The target is a PIN domain-containing protein from Imperialibacter.

Target sequence: MKIIVDTNIVFIGILNSSGNIGRLLIHSKAILEFYSSEYLFVEIESHFPKLLTLTNLGSDELSELIATVTSDITFLSDSFLSNSSLKSAYDIVKDIDADDLLFVAMASNVPDAKLWTGDKKLYGGLLKKGVSNVITTADLLTYLNKRSAE

Starting binder sequence: GPFLDPLGKRFYVPMLRRLWIKILFLKDKAKDNPELVKMLEELAEYIEEQMDYILENEDDPDLSEEELDEIYKKIEKTFNILEDEVKEFANQ

All structures and binding changes described here come from a computational model's assessment of predicted interfaces, and none is measured.

Trial 1 applies L4M+W20E to the starting binder, and predicted affinity is severely compromised. Binder L4 originally packs against target F41, V42 and E45, and binder W20 against target N83, L86 and K87. The variant has no reliable pose. Replacing a broad indole with a small, charged side chain plausibly costs packing, although L4M may also contribute.

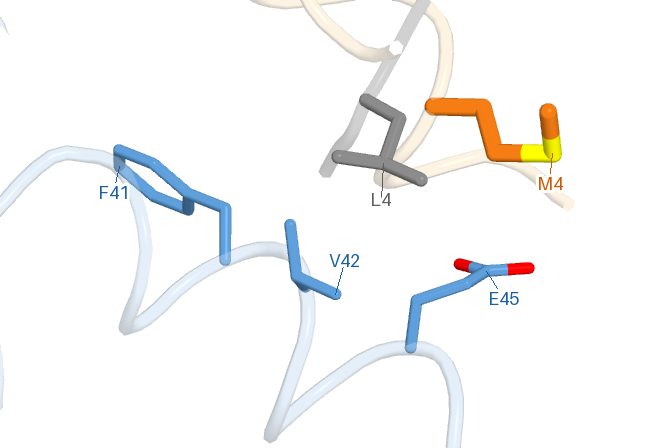
L4M beside target F41, V42 and E45, with the old side chain gray, the new one orange and target residues blue. Here and below, any dashes link polar atoms that lie close in one sampled model; the discussion ignores those that don't recur across predictions.

In trial 2, F3Y+L55R is predicted to favor binding, and the variant becomes the incumbent. Binder F3 lies against target F41, I44, F48, S63 and I66, whereas Y3 lies against target E45, F48 and P49, keeping the backbone hydrogen bond to E45. Binder L55 has no steady contact, but R55 forms a salt bridge with target D78. The gain could come from the repositioned aromatic ring, the new charge pair or both.

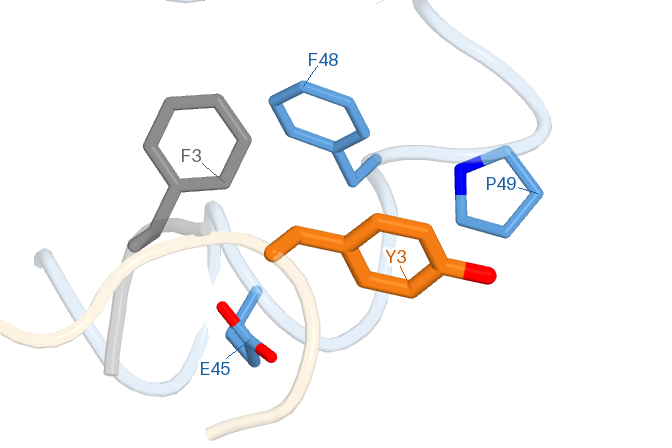
F3Y with target E45, F48 and P49, the old binder laid onto the new pose.

With P2K+P6M in trial 3, the binder is predicted to hold the target about as tightly as the incumbent does. Binder P2 rests on target E45, while K2 only grazes target E45 and S63, with no salt bridge despite its charge. Binder M6 takes over the proline's contact with target F41. Neither proline seems essential to this loop, and the incumbent stays.

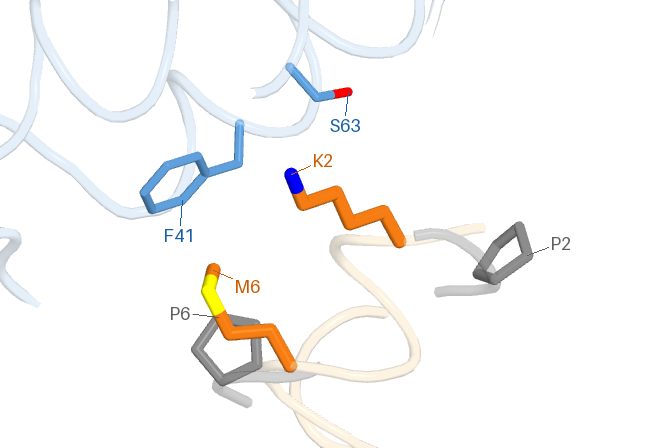
P2K and P6M near target F41 and S63, the old binder laid onto the new pose.

Trial 4 swaps in L4F+L7I+R55A and yields a much weaker predicted binder. Binder L4 packs against target I44 and F48 and hydrogen-bonds to E45 through its backbone, but F4 only rests on E45. Binder I7 loses the leucine's contact with target E38, and A55 cannot pair with target D78. The first two mutations stay hydrophobic, so shape may matter here as well as the lost charge. The mutations are discarded.

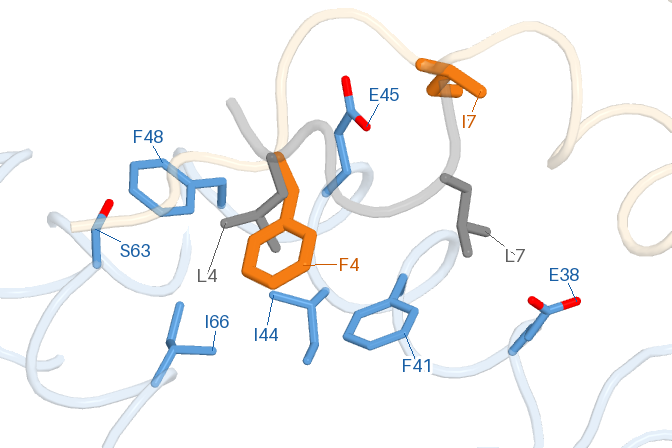
L4F and L7I with target E38, F41, I44, E45, F48, S63 and I66.

In trial 5, the P14I+I21R+M51H variant seems, by prediction, to bind more strongly than the incumbent. On the binder's first helix, P14 contacts target Y39 and V42, whereas I14 contacts target E38, Y39 and D78. Isoleucine also supplies the backbone hydrogen-bond donor that proline lacks, which may steady the helix. Binder R21 keeps the isoleucine's packing against target L101 and L102, adds L86 and forms a salt bridge with D100. Arginine plausibly suits this site because its aliphatic stem can cover the leucines while its charged tip reaches the aspartate. Binder M51 only brushes target D78, and H51 has no steady contact. All three mutations pass into the new incumbent, with their separate contributions unresolved.

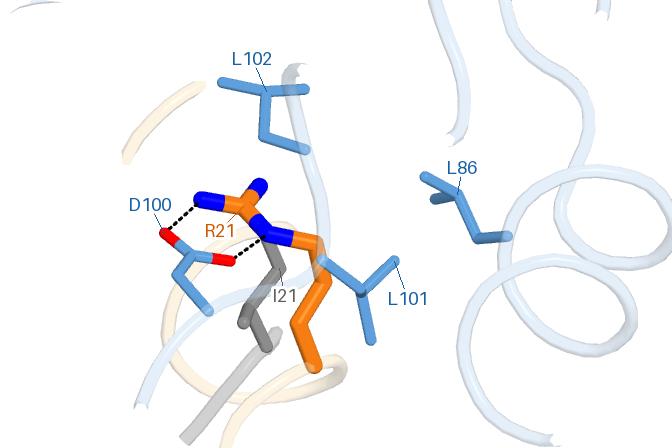
I21R with target L86, D100, L101 and L102.

For P2K+F25E+E66D in trial 6, computed affinity is heavily compromised. In the incumbent, binder F25 packs against target Y90, V93, D100 and L101, while binder P2 and E66 contribute little or no contact. The variant cannot be placed with confidence. F25E is the likeliest cause, since it puts a carboxylate on a partly hydrophobic patch beside an aspartate.

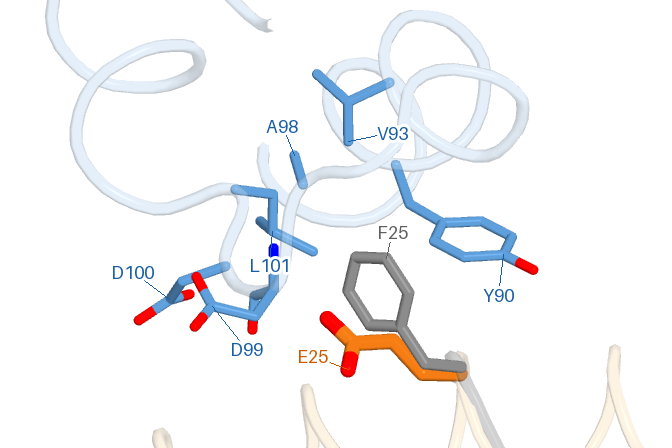
F25E near target Y90, V93 and A98 to L101, the variant laid onto the earlier pose.

In trial 7, L7W+D28K+R55W is predicted to disfavor binding strongly. In the incumbent, binder L7 rests on target E38 and binder D28 skims target Y90. Binder R55 by now only brushes target S79, so there is no D78 salt bridge to lose. No dependable pose emerges. The bulky tryptophans may crowd the interface, but such light original contacts do little to explain the drop.

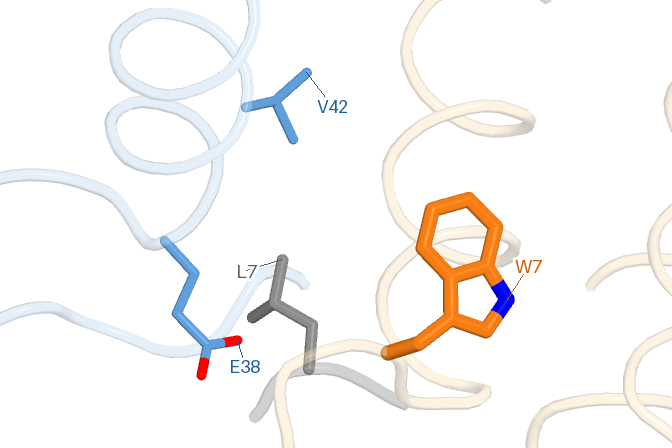
L7W near target E38 and V42, the variant laid onto the earlier pose.

With P2K+L4K in trial 8, the binder appears in the model to bind about as tightly as the incumbent, which is retained. Binder K2 goes beyond the proline's faint contact, meeting target S63 and making a backbone hydrogen bond to target E45. Binder K4 gives up the leucine's contact with target V42 but keeps both the packing and the backbone bond to E45. Its long stem may partly stand in for leucine. Meanwhile, binder R21 switches its salt bridge from target D100 to D99, suggesting that either aspartate can serve.

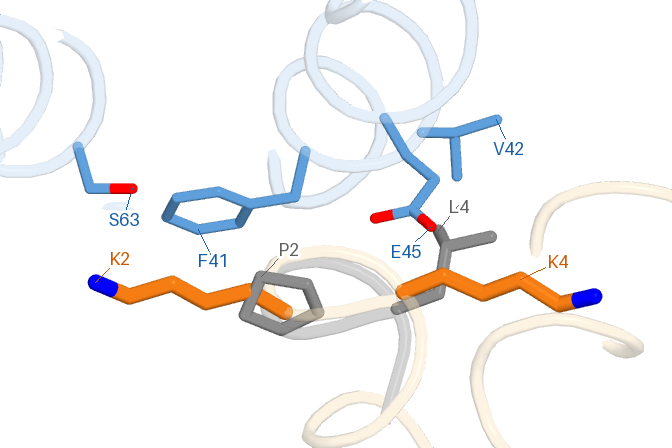
L4K and P2K with target F41, V42, E45 and S63.

Swapping in Y3L+V13I+R17V in trial 9 leaves a far weaker predicted binder. Binder Y3 spans target F41, I44, E45, F48 and I66, whereas L3 reaches only I44 and E45, though the backbone hydrogen bond survives. Binder R17 packs against target D78 and L86 and hydrogen-bonds to N83 and the L81 backbone. V17, short and nonpolar, merely grazes L86. Binder position 13 has little contact with either side chain, so the losses at positions 3 and 17 probably account for the result.

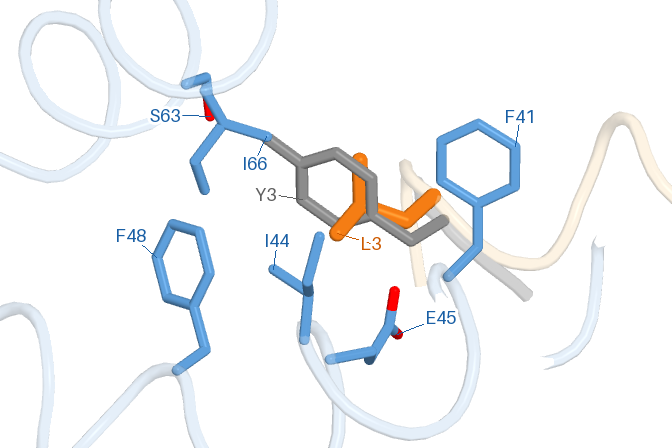
Y3L with target F41, I44, E45, F48, S63 and I66.

The G1Y+L7E+W20G variant of trial 10 is expected to bind much less strongly than the incumbent, and it has no trustworthy pose. In the incumbent, binder G1 makes a backbone hydrogen bond to target E45. L7E brings a negative charge close to target E38, and W20G removes the ring that covers target N83, L86 and K87. Repulsion, lost packing and glycine's poor helix propensity could each play a part.

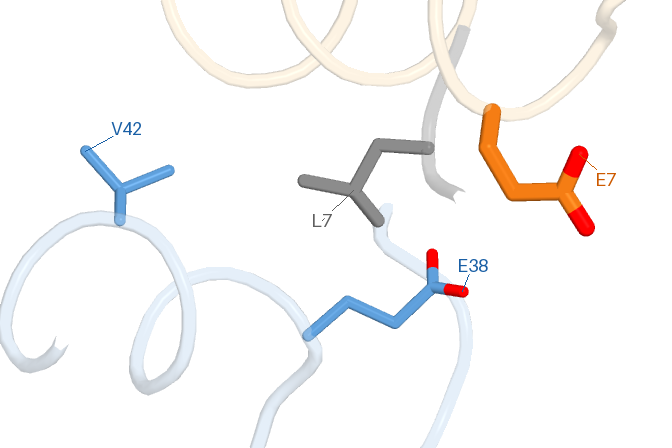
L7E near target E38 and V42, the variant laid onto the earlier pose.

For P2K+R21I+F25E in trial 11, predicted affinity is compromised. Binder I21 still packs against target L86 and L101 but loses L102 and the D100 salt bridge. Binder E25 retains only target Y90 from the phenylalanine's patch. New hydrogen bonds, from binder K2 to target S63 and binder D28 to target Y90, apparently do not compensate. A pose survives here, so P2K and F25E together do not always cause the collapse seen in trial 6.

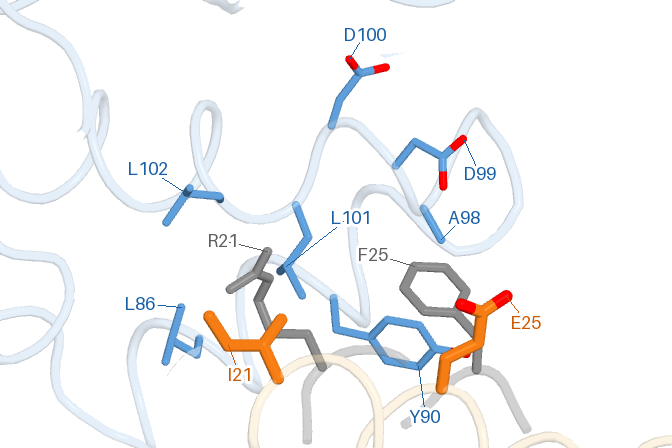
R21I and F25E with target L86, Y90 and A98 to L102.

In trial 12, W20F+L24V is computed to disfavor binding sharply. Binder W20 and L24 sit one helical turn apart and together cover target N83, L86, K87 and Y90, with L24 also making a backbone hydrogen bond to Y90. The variant's placement is uncertain. Both mutations preserve hydrophobicity but reduce size, which suggests that this surface needs side chains with enough reach. Valine is also less suited to a helix than leucine.

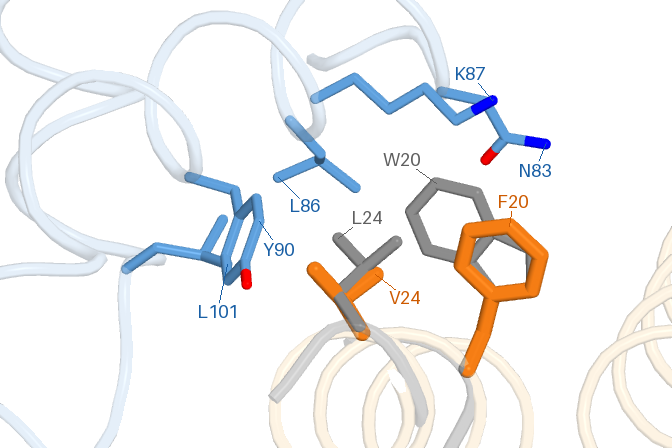
L24V and W20F near target N83, L86, K87, Y90 and L101, the variant laid onto the earlier pose.

With Y3K+R17K+R21E in trial 13, the binder is predicted to bind far less tightly, and no credible pose is found. Y3K removes the ring from the patch around target F41 and F48. R17K keeps the charge but loses the guanidinium group, which is well suited to bonding with both target N83 and the L81 backbone. R21E turns the partner of target D100 into a like charge. Any of these could be damaging.

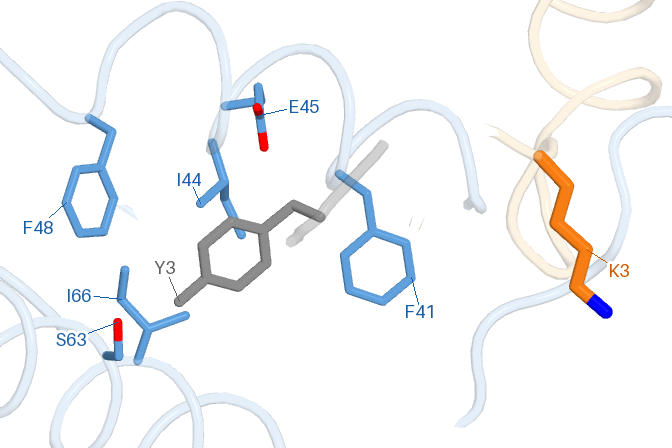
Y3K near target F41, I44, E45, F48, S63 and I66, the variant laid onto the earlier pose.

Trial 14 swaps in R10K+R21I, and the binder ends up weaker in the prediction. Binder K10 preserves the arginine's salt bridge with target E38. Binder I21 again keeps target L86 and L101 while losing L102 and the D100 salt bridge. Together with trial 11, this points to arginine as the better residue at position 21, although neither trial changes it alone.

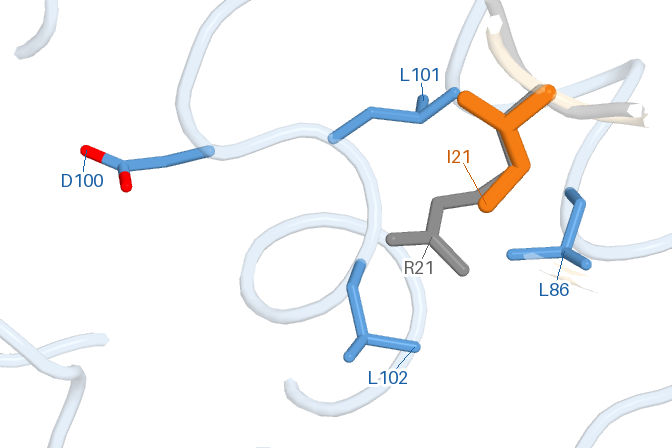
R21I with target L86, D100, L101 and L102.

In trial 15, the L4H+D28Y+E48S variant seems, on computation, to bind far less strongly than the incumbent. Binder L4 packs against target V42 and E45, while binder D28 and E48 make only glancing contact with target Y90 and N83, respectively. The variant lacks a convincing pose. Since lysine is tolerated at position 4, the rigid shape of histidine is a likelier problem than its polarity, but the contacts do not identify the cause.

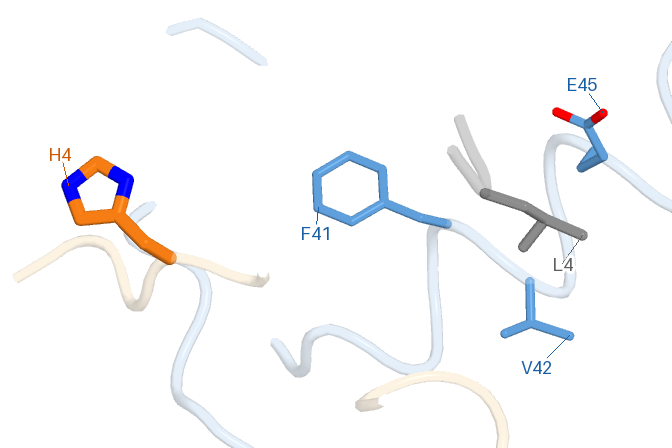
L4H near target F41, V42 and E45, the variant laid onto the earlier pose.

For Y3R+L4A in trial 16, modelled affinity is greatly compromised. Neither binder R3 nor A4 holds a steady contact, so their predecessors' packing across target F41 to F48 and I66 disappears. The backbone hydrogen bonds from binder positions 1, 3 and 4 to target E45 go too. Side-chain packing may therefore be what holds this loop in position to form them.

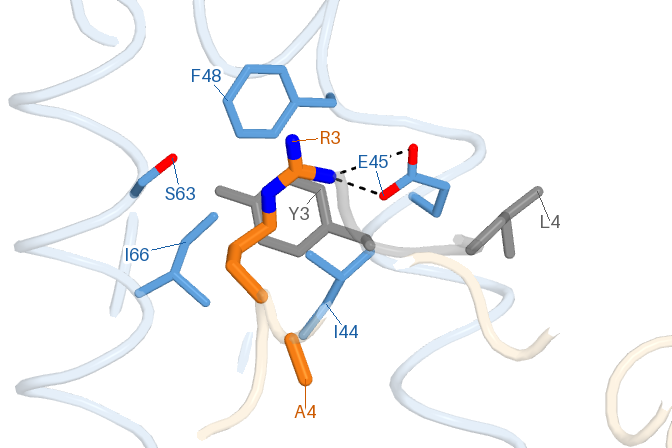
Y3R and L4A with target I44, E45, F48, S63 and I66, the old binder laid onto the new pose.

In trial 17, G1K+Y3V+E48N is expected to disfavor binding. Binder K1 and V3 both lose their backbone hydrogen bonds to target E45. K1 only skims target S63, and V3 leaves the tyrosine's patch for target A67. Binder N48 turns a faint contact with target N83 into a hydrogen bond, which apparently cannot offset the displaced loop.

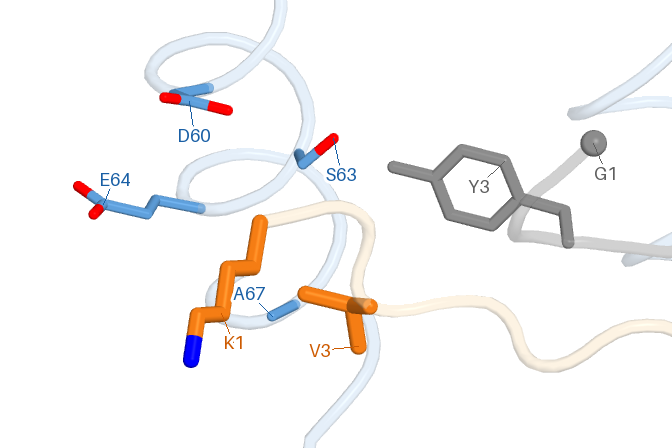
Y3V and G1K with target D60, S63, E64 and A67, the old binder laid onto the new pose.

With P2G+V13T+F25Y in trial 18, the binder is predicted to grip the target much less tightly, and its pose is unresolved. Binder P2 and V13 have only marginal contacts, with target E45 and D78, whereas binder F25 sits against target Y90, V93, D100 and L101. The added hydroxyl may fit poorly there, or glycine may loosen the loop. The contacts leave the size of the loss unexplained.

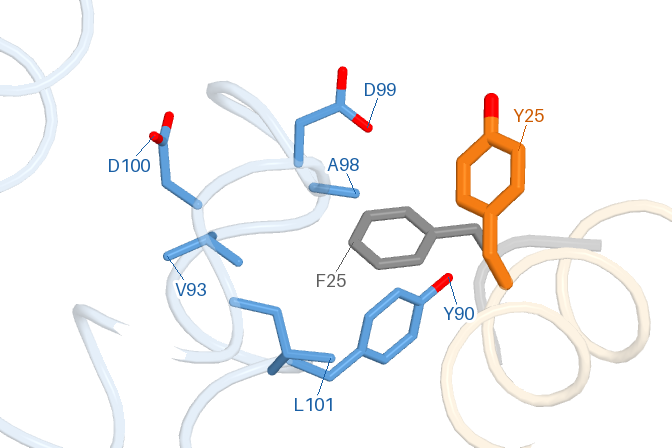
F25Y with target Y90, V93 and A98 to L101.

The best design is the incumbent from trial 5, which carries F3Y+P14I+I21R+M51H+L55R. It is predicted to bind far better than the starting binder, and its modelled interface is confident.

Final binder sequence: GPYLDPLGKRFYVIMLRRLWRKILFLKDKAKDNPELVKMLEELAEYIEEQHDYIRENEDDPDLSEEELDEIYKKIEKTFNILEDEVKEFANQ

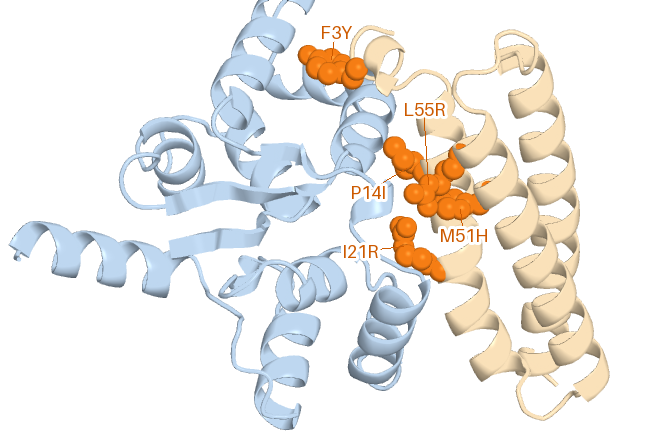
The final complex, with the target pale blue, the binder pale orange and side chains that differ from the start as orange spheres.

The predictions favor a binder that engages this target through its N-terminal loop and first helix, although positional preferences are inferred because every trial combines mutations. In the loop, they favor an aromatic ring at binder position 3 against target F41, I44, F48 and I66, and backbone hydrogen bonds to target E45. Position 4 suits leucine or a flexible lysine, and position 7 suits leucine. The prolines at positions 2 and 6 appear replaceable.

Along the helix, the favored design pairs a positive charge at binder position 10 with target E38 and sets isoleucine at 14 against target E38, Y39 and D78. Binder F11 and M15 cover target V42, and binder R18 meets target Y39. Arginine is preferred at 17, for target D78, N83 and the L81 backbone, and at 21, where it covers target leucines and reaches D99 or D100. Binder W20, L24 and F25 supply large hydrophobic side chains for the surface around target L86, K87, Y90, V93 and L101.

The predictions argue against small or charged side chains at binder position 3, rings at 4, shorter side chains at 17, 20 or 24, and acidic residues at 7, 20, 21 or 25. Even conservative mutations at the hydrophobic anchors warrant caution, and new peripheral hydrogen bonds are not predicted to make up for lost packing.